Biochemist: The target is a MarR family winged helix-turn-helix transcriptional regulator from Pseudomonadota: MPNQNRTPTRREVGQQLSFALYSAANRMARLHKPLLEPFGLTFPQYLVMLELFSAAPRAVGDLGTKLGMDTGTITPLLKRLELLGVATRTRDRTDERRVLVALSATGEALRHELWG

The starting nanobody, numbered sequentially along its chain, is: QVQLQESGGGLVQAGGSLRLSCAASGSTSSILAMGWYRQAPGKEREFVAGINFAGSTNYADSVKGRFTISRDNDTVYLQMNSLKPEDTAVYYCAAVARTRTERSDGVDYWGQGTQVTVSS

Structural biologist: All structures and binding outcomes here are computed, not measured.

Biochemist: Are L32S and A33P, in the binder's CDR1, likely to reinforce the interaction?

Structural biologist: No, they likely undermine it relative to the start, our reference. L32 grazes target F39, G40 and L84, whereas serine makes no lasting contact. A33 rests against target L83 and L84, and proline keeps only L84. Binder N58 reaches target G85, but binder A97 loses its backbone hydrogen bond to target R80. Either edit could be responsible.

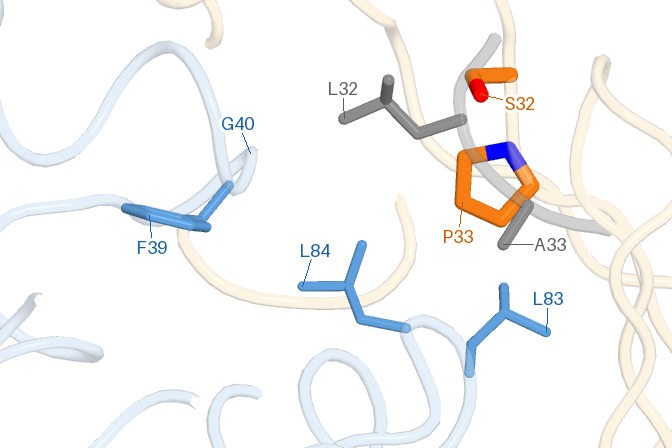
L32S and A33P near target F39, G40, L83 and L84, with old side chains gray, new ones orange and target residues blue. Here and below, any dashes link polar atoms that lie close in one sampled model; the description keeps to bonds found in a majority of the models.

Biochemist: Does T101D, in CDR3, compromise recognition?

Structural biologist: No, predicted recognition is unaffected. The threonine only brushes target K33, and aspartate, despite its complementary charge, forms no stable contact.

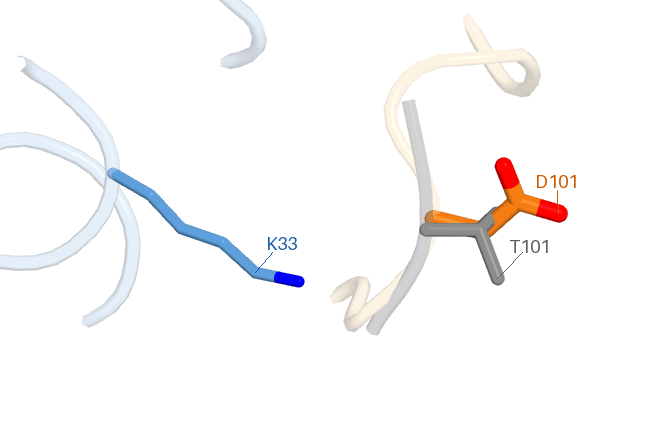
T101D beside target K33.

Biochemist: S104A, also in CDR3: good idea or bad for binding?

Structural biologist: Neither, predicted binding holds steady. Serine lightly touches target T42 and L77, while alanine hydrogen-bonds to T42 through its backbone. The hydroxyl seems dispensable.

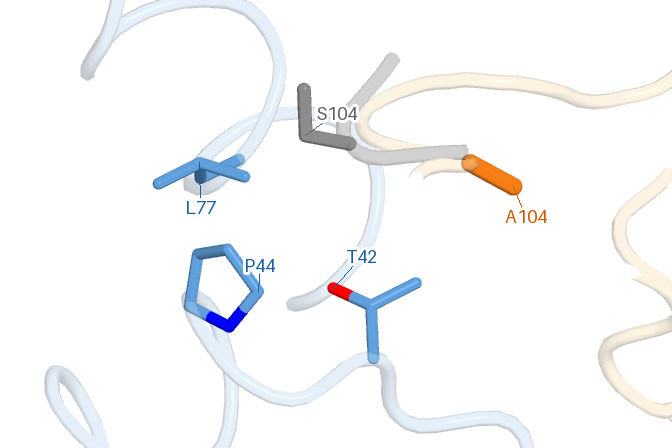
S104A with target T42, P44 and L77.

Biochemist: So if I combine S104A with A97L, in the same loop, does binding go down?

Structural biologist: No, it is expected to hold steady. A104 now merely skims target T42. Leucine keeps A97's hydrogen bond to target R80, which uses the binder's backbone and so needs no particular side chain.

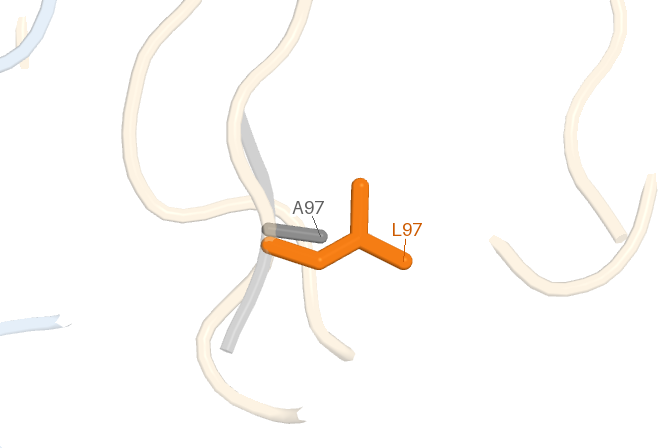
A97L, with no target residue close enough to draw.

Biochemist: Can L32W be regarded as beneficial for engaging the target?

Structural biologist: No, it is predicted to be detrimental. Tryptophan lies against target P38, F39, G40 and L84, much more contact than leucine makes, so the contacts don't explain the loss.

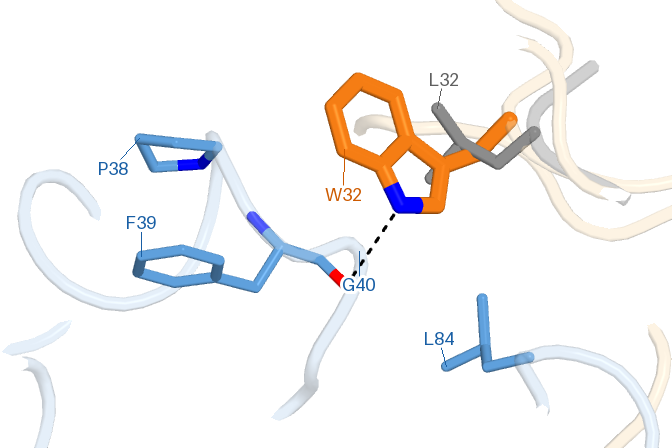
L32W with target P38, F39, G40 and L84.

Biochemist: Are G35I in CDR1 and N58Q in CDR2 likely to strengthen the interaction?

Structural biologist: No, they likely undermine it severely, and the binder cannot be placed reliably. In the reference, G35 just reaches target L83, and N58 brushes target E82 and G85. A branched side chain may not fit where glycine sits, but the edits aren't separated.

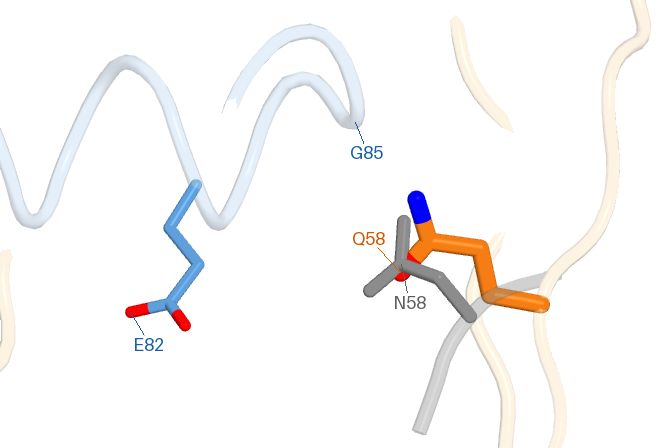
N58Q near target E82 and G85.

Biochemist: Does G35T with G106R, in CDR3, compromise recognition?

Structural biologist: Yes, predicted recognition is badly compromised, with no trustworthy binding arrangement. G106 hydrogen-bonds through its backbone to target R80, so arginine would bring bulk and like charge there. Threonine could also crowd target L83.

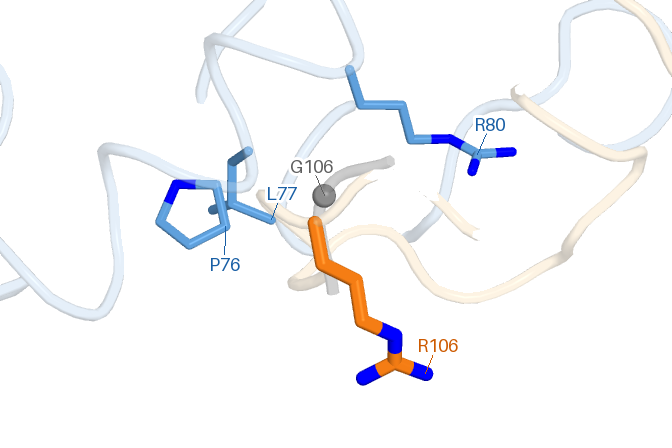
G106R laid onto the earlier design's pose, with target P76, L77 and R80.

Biochemist: M34E in CDR1 with A94W at the base of CDR3: good idea or bad?

Structural biologist: Bad; predicted binding drops sharply and the complex becomes uncertain. Both original residues have only marginal contact with target L83. These positions usually support the nanobody's core, so a charge or a large ring might disturb the fold.

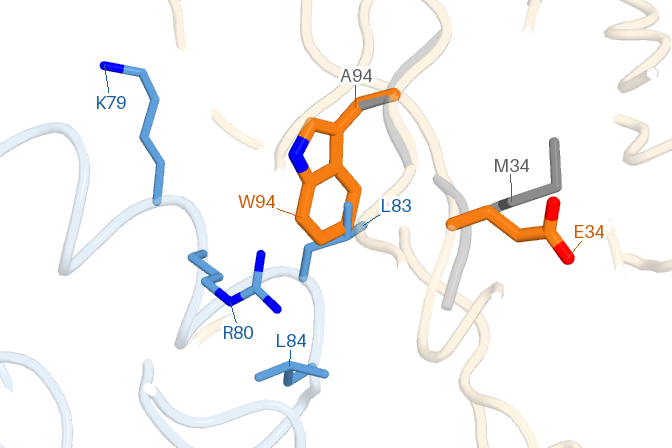
M34E and A94W laid onto the earlier design's pose, near target K79, R80, L83 and L84.

Biochemist: If I introduce A97F and R103H in CDR3, does binding go down?

Structural biologist: No, it is predicted to hold. Phenylalanine also preserves the backbone bond to target R80. Histidine gives up arginine's faint contact with target T42, and binder R100 loses its backbone hydrogen bond to target K33, apparently at little cost.

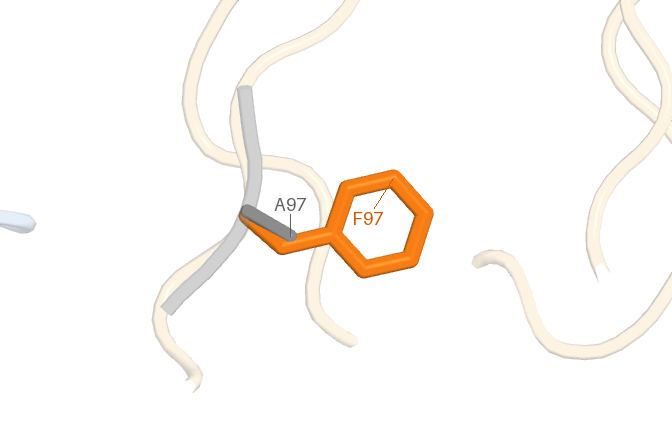
A97F, with no target residue within drawing range.

Biochemist: Can the CDR3 pair R100M and R103G be considered beneficial?

Structural biologist: No, it is inconsequential in the prediction. Methionine retains the backbone bond to target K33 and adds contact with target E37, while glycine lets go of target T42. Neither arginine seems essential, and the start remains the reference.

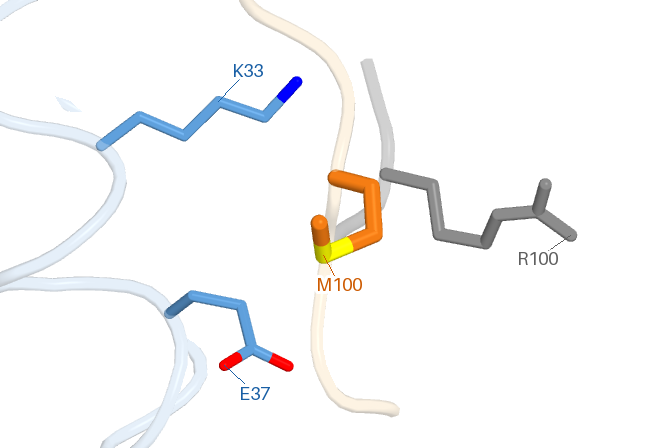
R100M with target K33 and E37.

Biochemist: Is the interaction likely to be reinforced by V96A and R103W, both in CDR3?

Structural biologist: Yes, likely reinforced, and this variant becomes the reference. Alanine keeps valine's contacts with target R80, L83 and L84. Tryptophan covers target A25, A29, F43 and P44, a nonpolar helical surface suited to a broad ring, and hydrogen-bonds to target N26. Binder E102 gains contact with target K33 and a backbone bond to F43, and binder S104 bonds to target T42, though binder F47 leaves target L83. Neither edit can be credited alone.

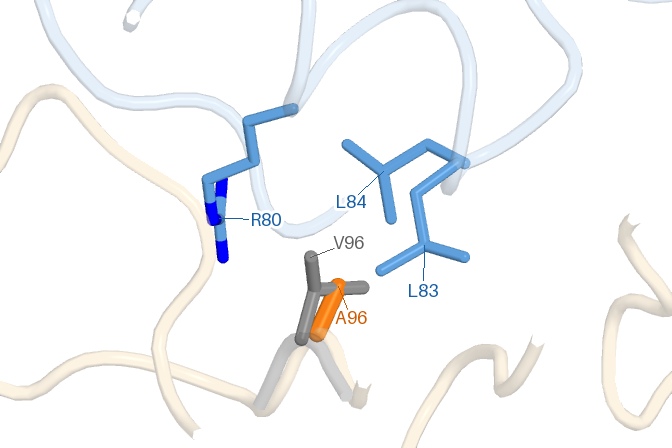
V96A with target R80, L83 and L84.

Biochemist: Does N52M in CDR2, together with W103V, compromise recognition?

Structural biologist: No, predicted recognition is unaffected. N52 skims target L84 and T106, whereas methionine settles against L84. Valine abandons the tryptophan's patch, just grazing target P44. Binder L32 also loses target L84, and binder D105 its backbone bond to target L77. Methionine may compensate, or tryptophan may matter less than its contacts suggest. The reference stays.

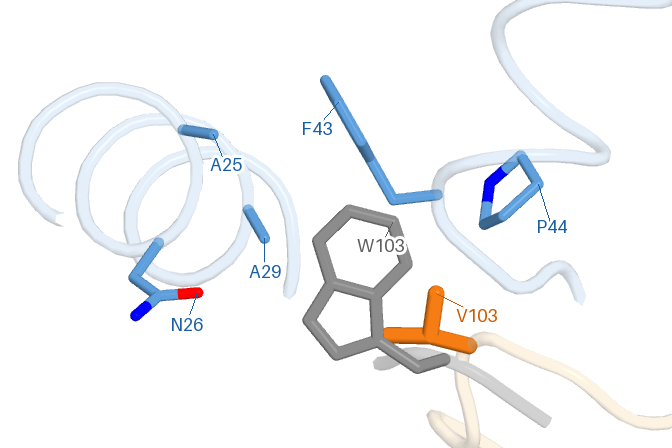
W103V with target A25, N26, A29, F43 and P44.

Biochemist: E102M, in CDR3: good idea or bad?

Structural biologist: Good idea; predicted affinity rises, making this the reference. Glutamate lies against target A29, R30 and K33. Methionine trades R30 for L36 and T42 and keeps the backbone bond to target F43. A flexible, nonpolar chain probably suits this partly hydrophobic spot better than a charge. The gain comes despite binder L32 losing target L84 and binder R100 losing its bond to target K33.

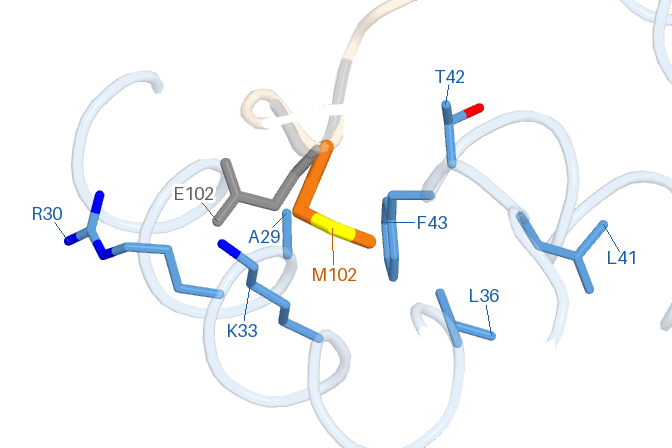
E102M among target A29, R30, K33, L36, T42 and F43.

Biochemist: So if I introduce M102Y and W103M, does binding go down?

Structural biologist: Yes, it is predicted to drop. Tyrosine keeps target A29, K33 and the F43 backbone bond but misses L36 and T42. Methionine at 103 retains only a slight touch of target P44. Both positions lose contact, so either could account for it.

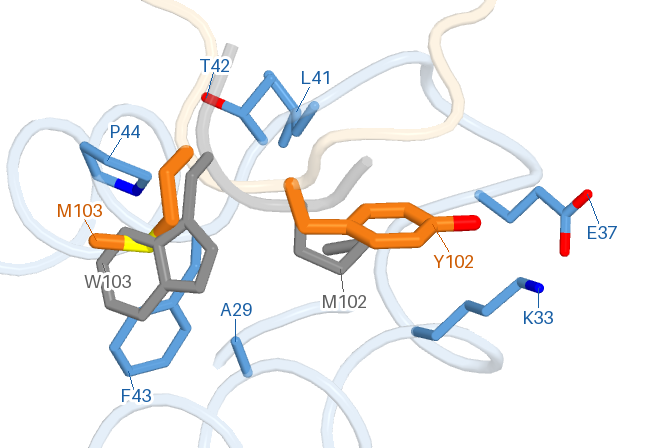
M102Y and W103M with target A29, K33, T42, F43 and P44.

Biochemist: Can A96H be regarded as beneficial?

Structural biologist: No, it is predicted to be detrimental. Histidine hydrogen-bonds to target Q45 and keeps R80 and L84, but loses L83. Binder L32, F47 and N52 gain contacts, while binder A97 loses its bond to target R80, and binder Y37 and W103 lose packing against target K79 and P44, respectively. I infer that the ring shifts an interface that accommodates alanine or valine.

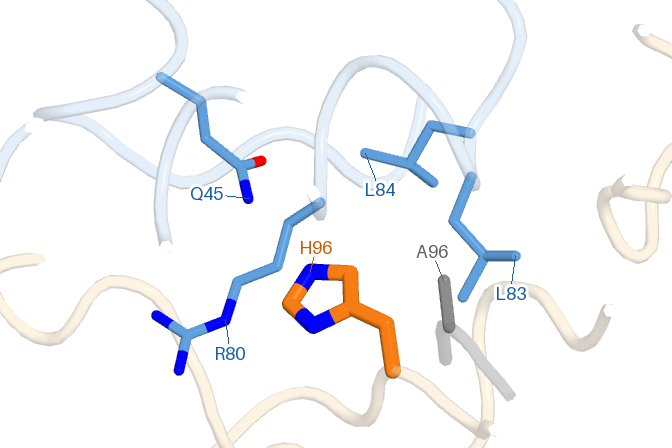
A96H with target Q45, R80, L83 and L84.

Biochemist: Is G106D likely to reinforce the interaction?

Structural biologist: No, it likely undermines it severely, leaving no dependable placement. In this reference, glycine sits lightly against target P76 and R80. Aspartate could in principle pair with R80, yet it fares poorly, as the variant with arginine here does. That suggests a need for glycine's small size or backbone flexibility, whatever the charge.

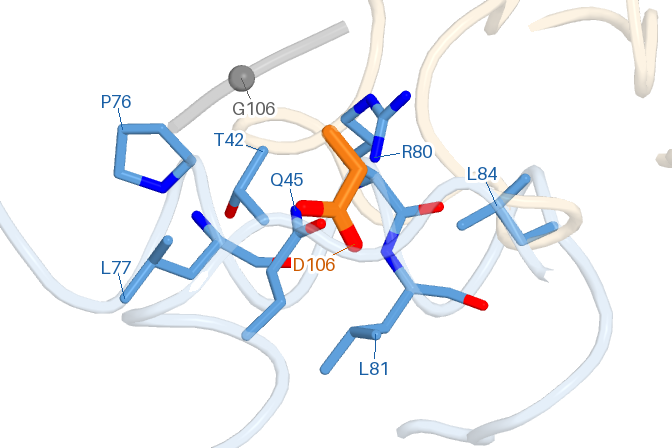
G106D laid onto the earlier design's pose, with target Q45, P76, L77 and R80.

Biochemist: Does L32Y with D105L, in CDR3, compromise recognition?

Structural biologist: No, predicted recognition improves, and both edits are kept. Where L32 only grazes the target, tyrosine lies along its E37, F39 and G40 and hydrogen-bonds to the E37 backbone, a bond not seen with tryptophan or serine. Leucine at 105 preserves aspartate's backbone bond to target Q45 and its contact with L77, adding P44 and T73, a plausible setting for a nonpolar chain. Binder N58 also meets target G85. The edits' separate contributions are unknown.

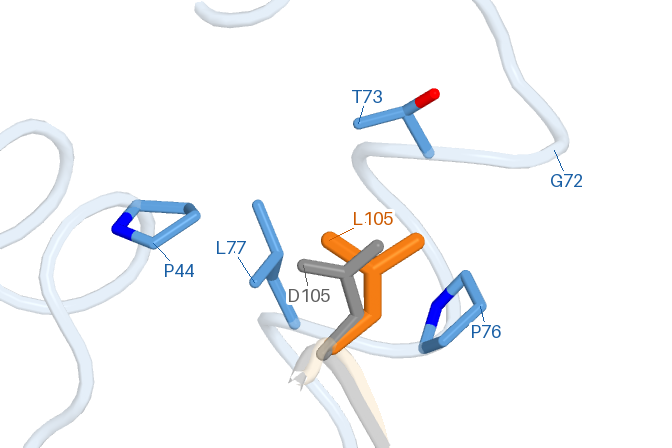
D105L with target P44, G72, T73, P76 and L77.

Biochemist: Which design is best overall?

Structural biologist: That one, carrying L32Y, V96A, E102M, R103W and D105L. It has a confidently modelled interface and is predicted to bind far better than the start: QVQLQESGGGLVQAGGSLRLSCAASGSTSSIYAMGWYRQAPGKEREFVAGINFAGSTNYADSVKGRFTISRDNDTVYLQMNSLKPEDTAVYYCAAAARTRTMWSLGVDYWGQGTQVTVSS

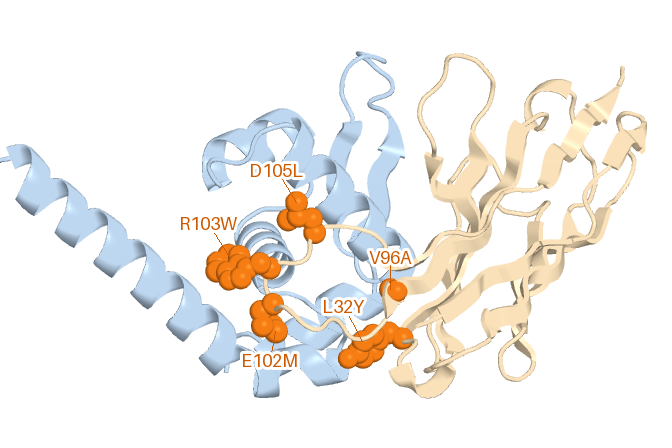
The whole final complex, with the target pale blue, the binder pale orange and side chains that differ from the start as orange spheres.

Biochemist: What does this target want from a binder?

Structural biologist: The predictions favor small binder residues, A33 and A96, against target L83 and L84, with framework Y37 and F47 meeting the same helix. Target R80 takes a salt bridge from binder D108 and a backbone bond from position 97, whose side chain can vary. Target E37 engages binder Y32 and forms a salt bridge with binder R98.

They also favor a hydrophobic stretch in CDR3, with backbone bonds to target T42, F43 and Q45. Flexible methionine at 102, facing target A29, K33 and L36, has the clearest support. Tryptophan at 103 and leucine at 105 cover the surface around target P44, although each helps only as part of a pair, and the tryptophan may be replaceable. Binder positions 100, 101 and 104 tolerate the changes tried.

The predictions argue against replacing binder G106, and against histidine at 96 or tryptophan at 32. On the weaker evidence of paired edits, they also favor leaving binder A33, M34, G35 and A94 alone.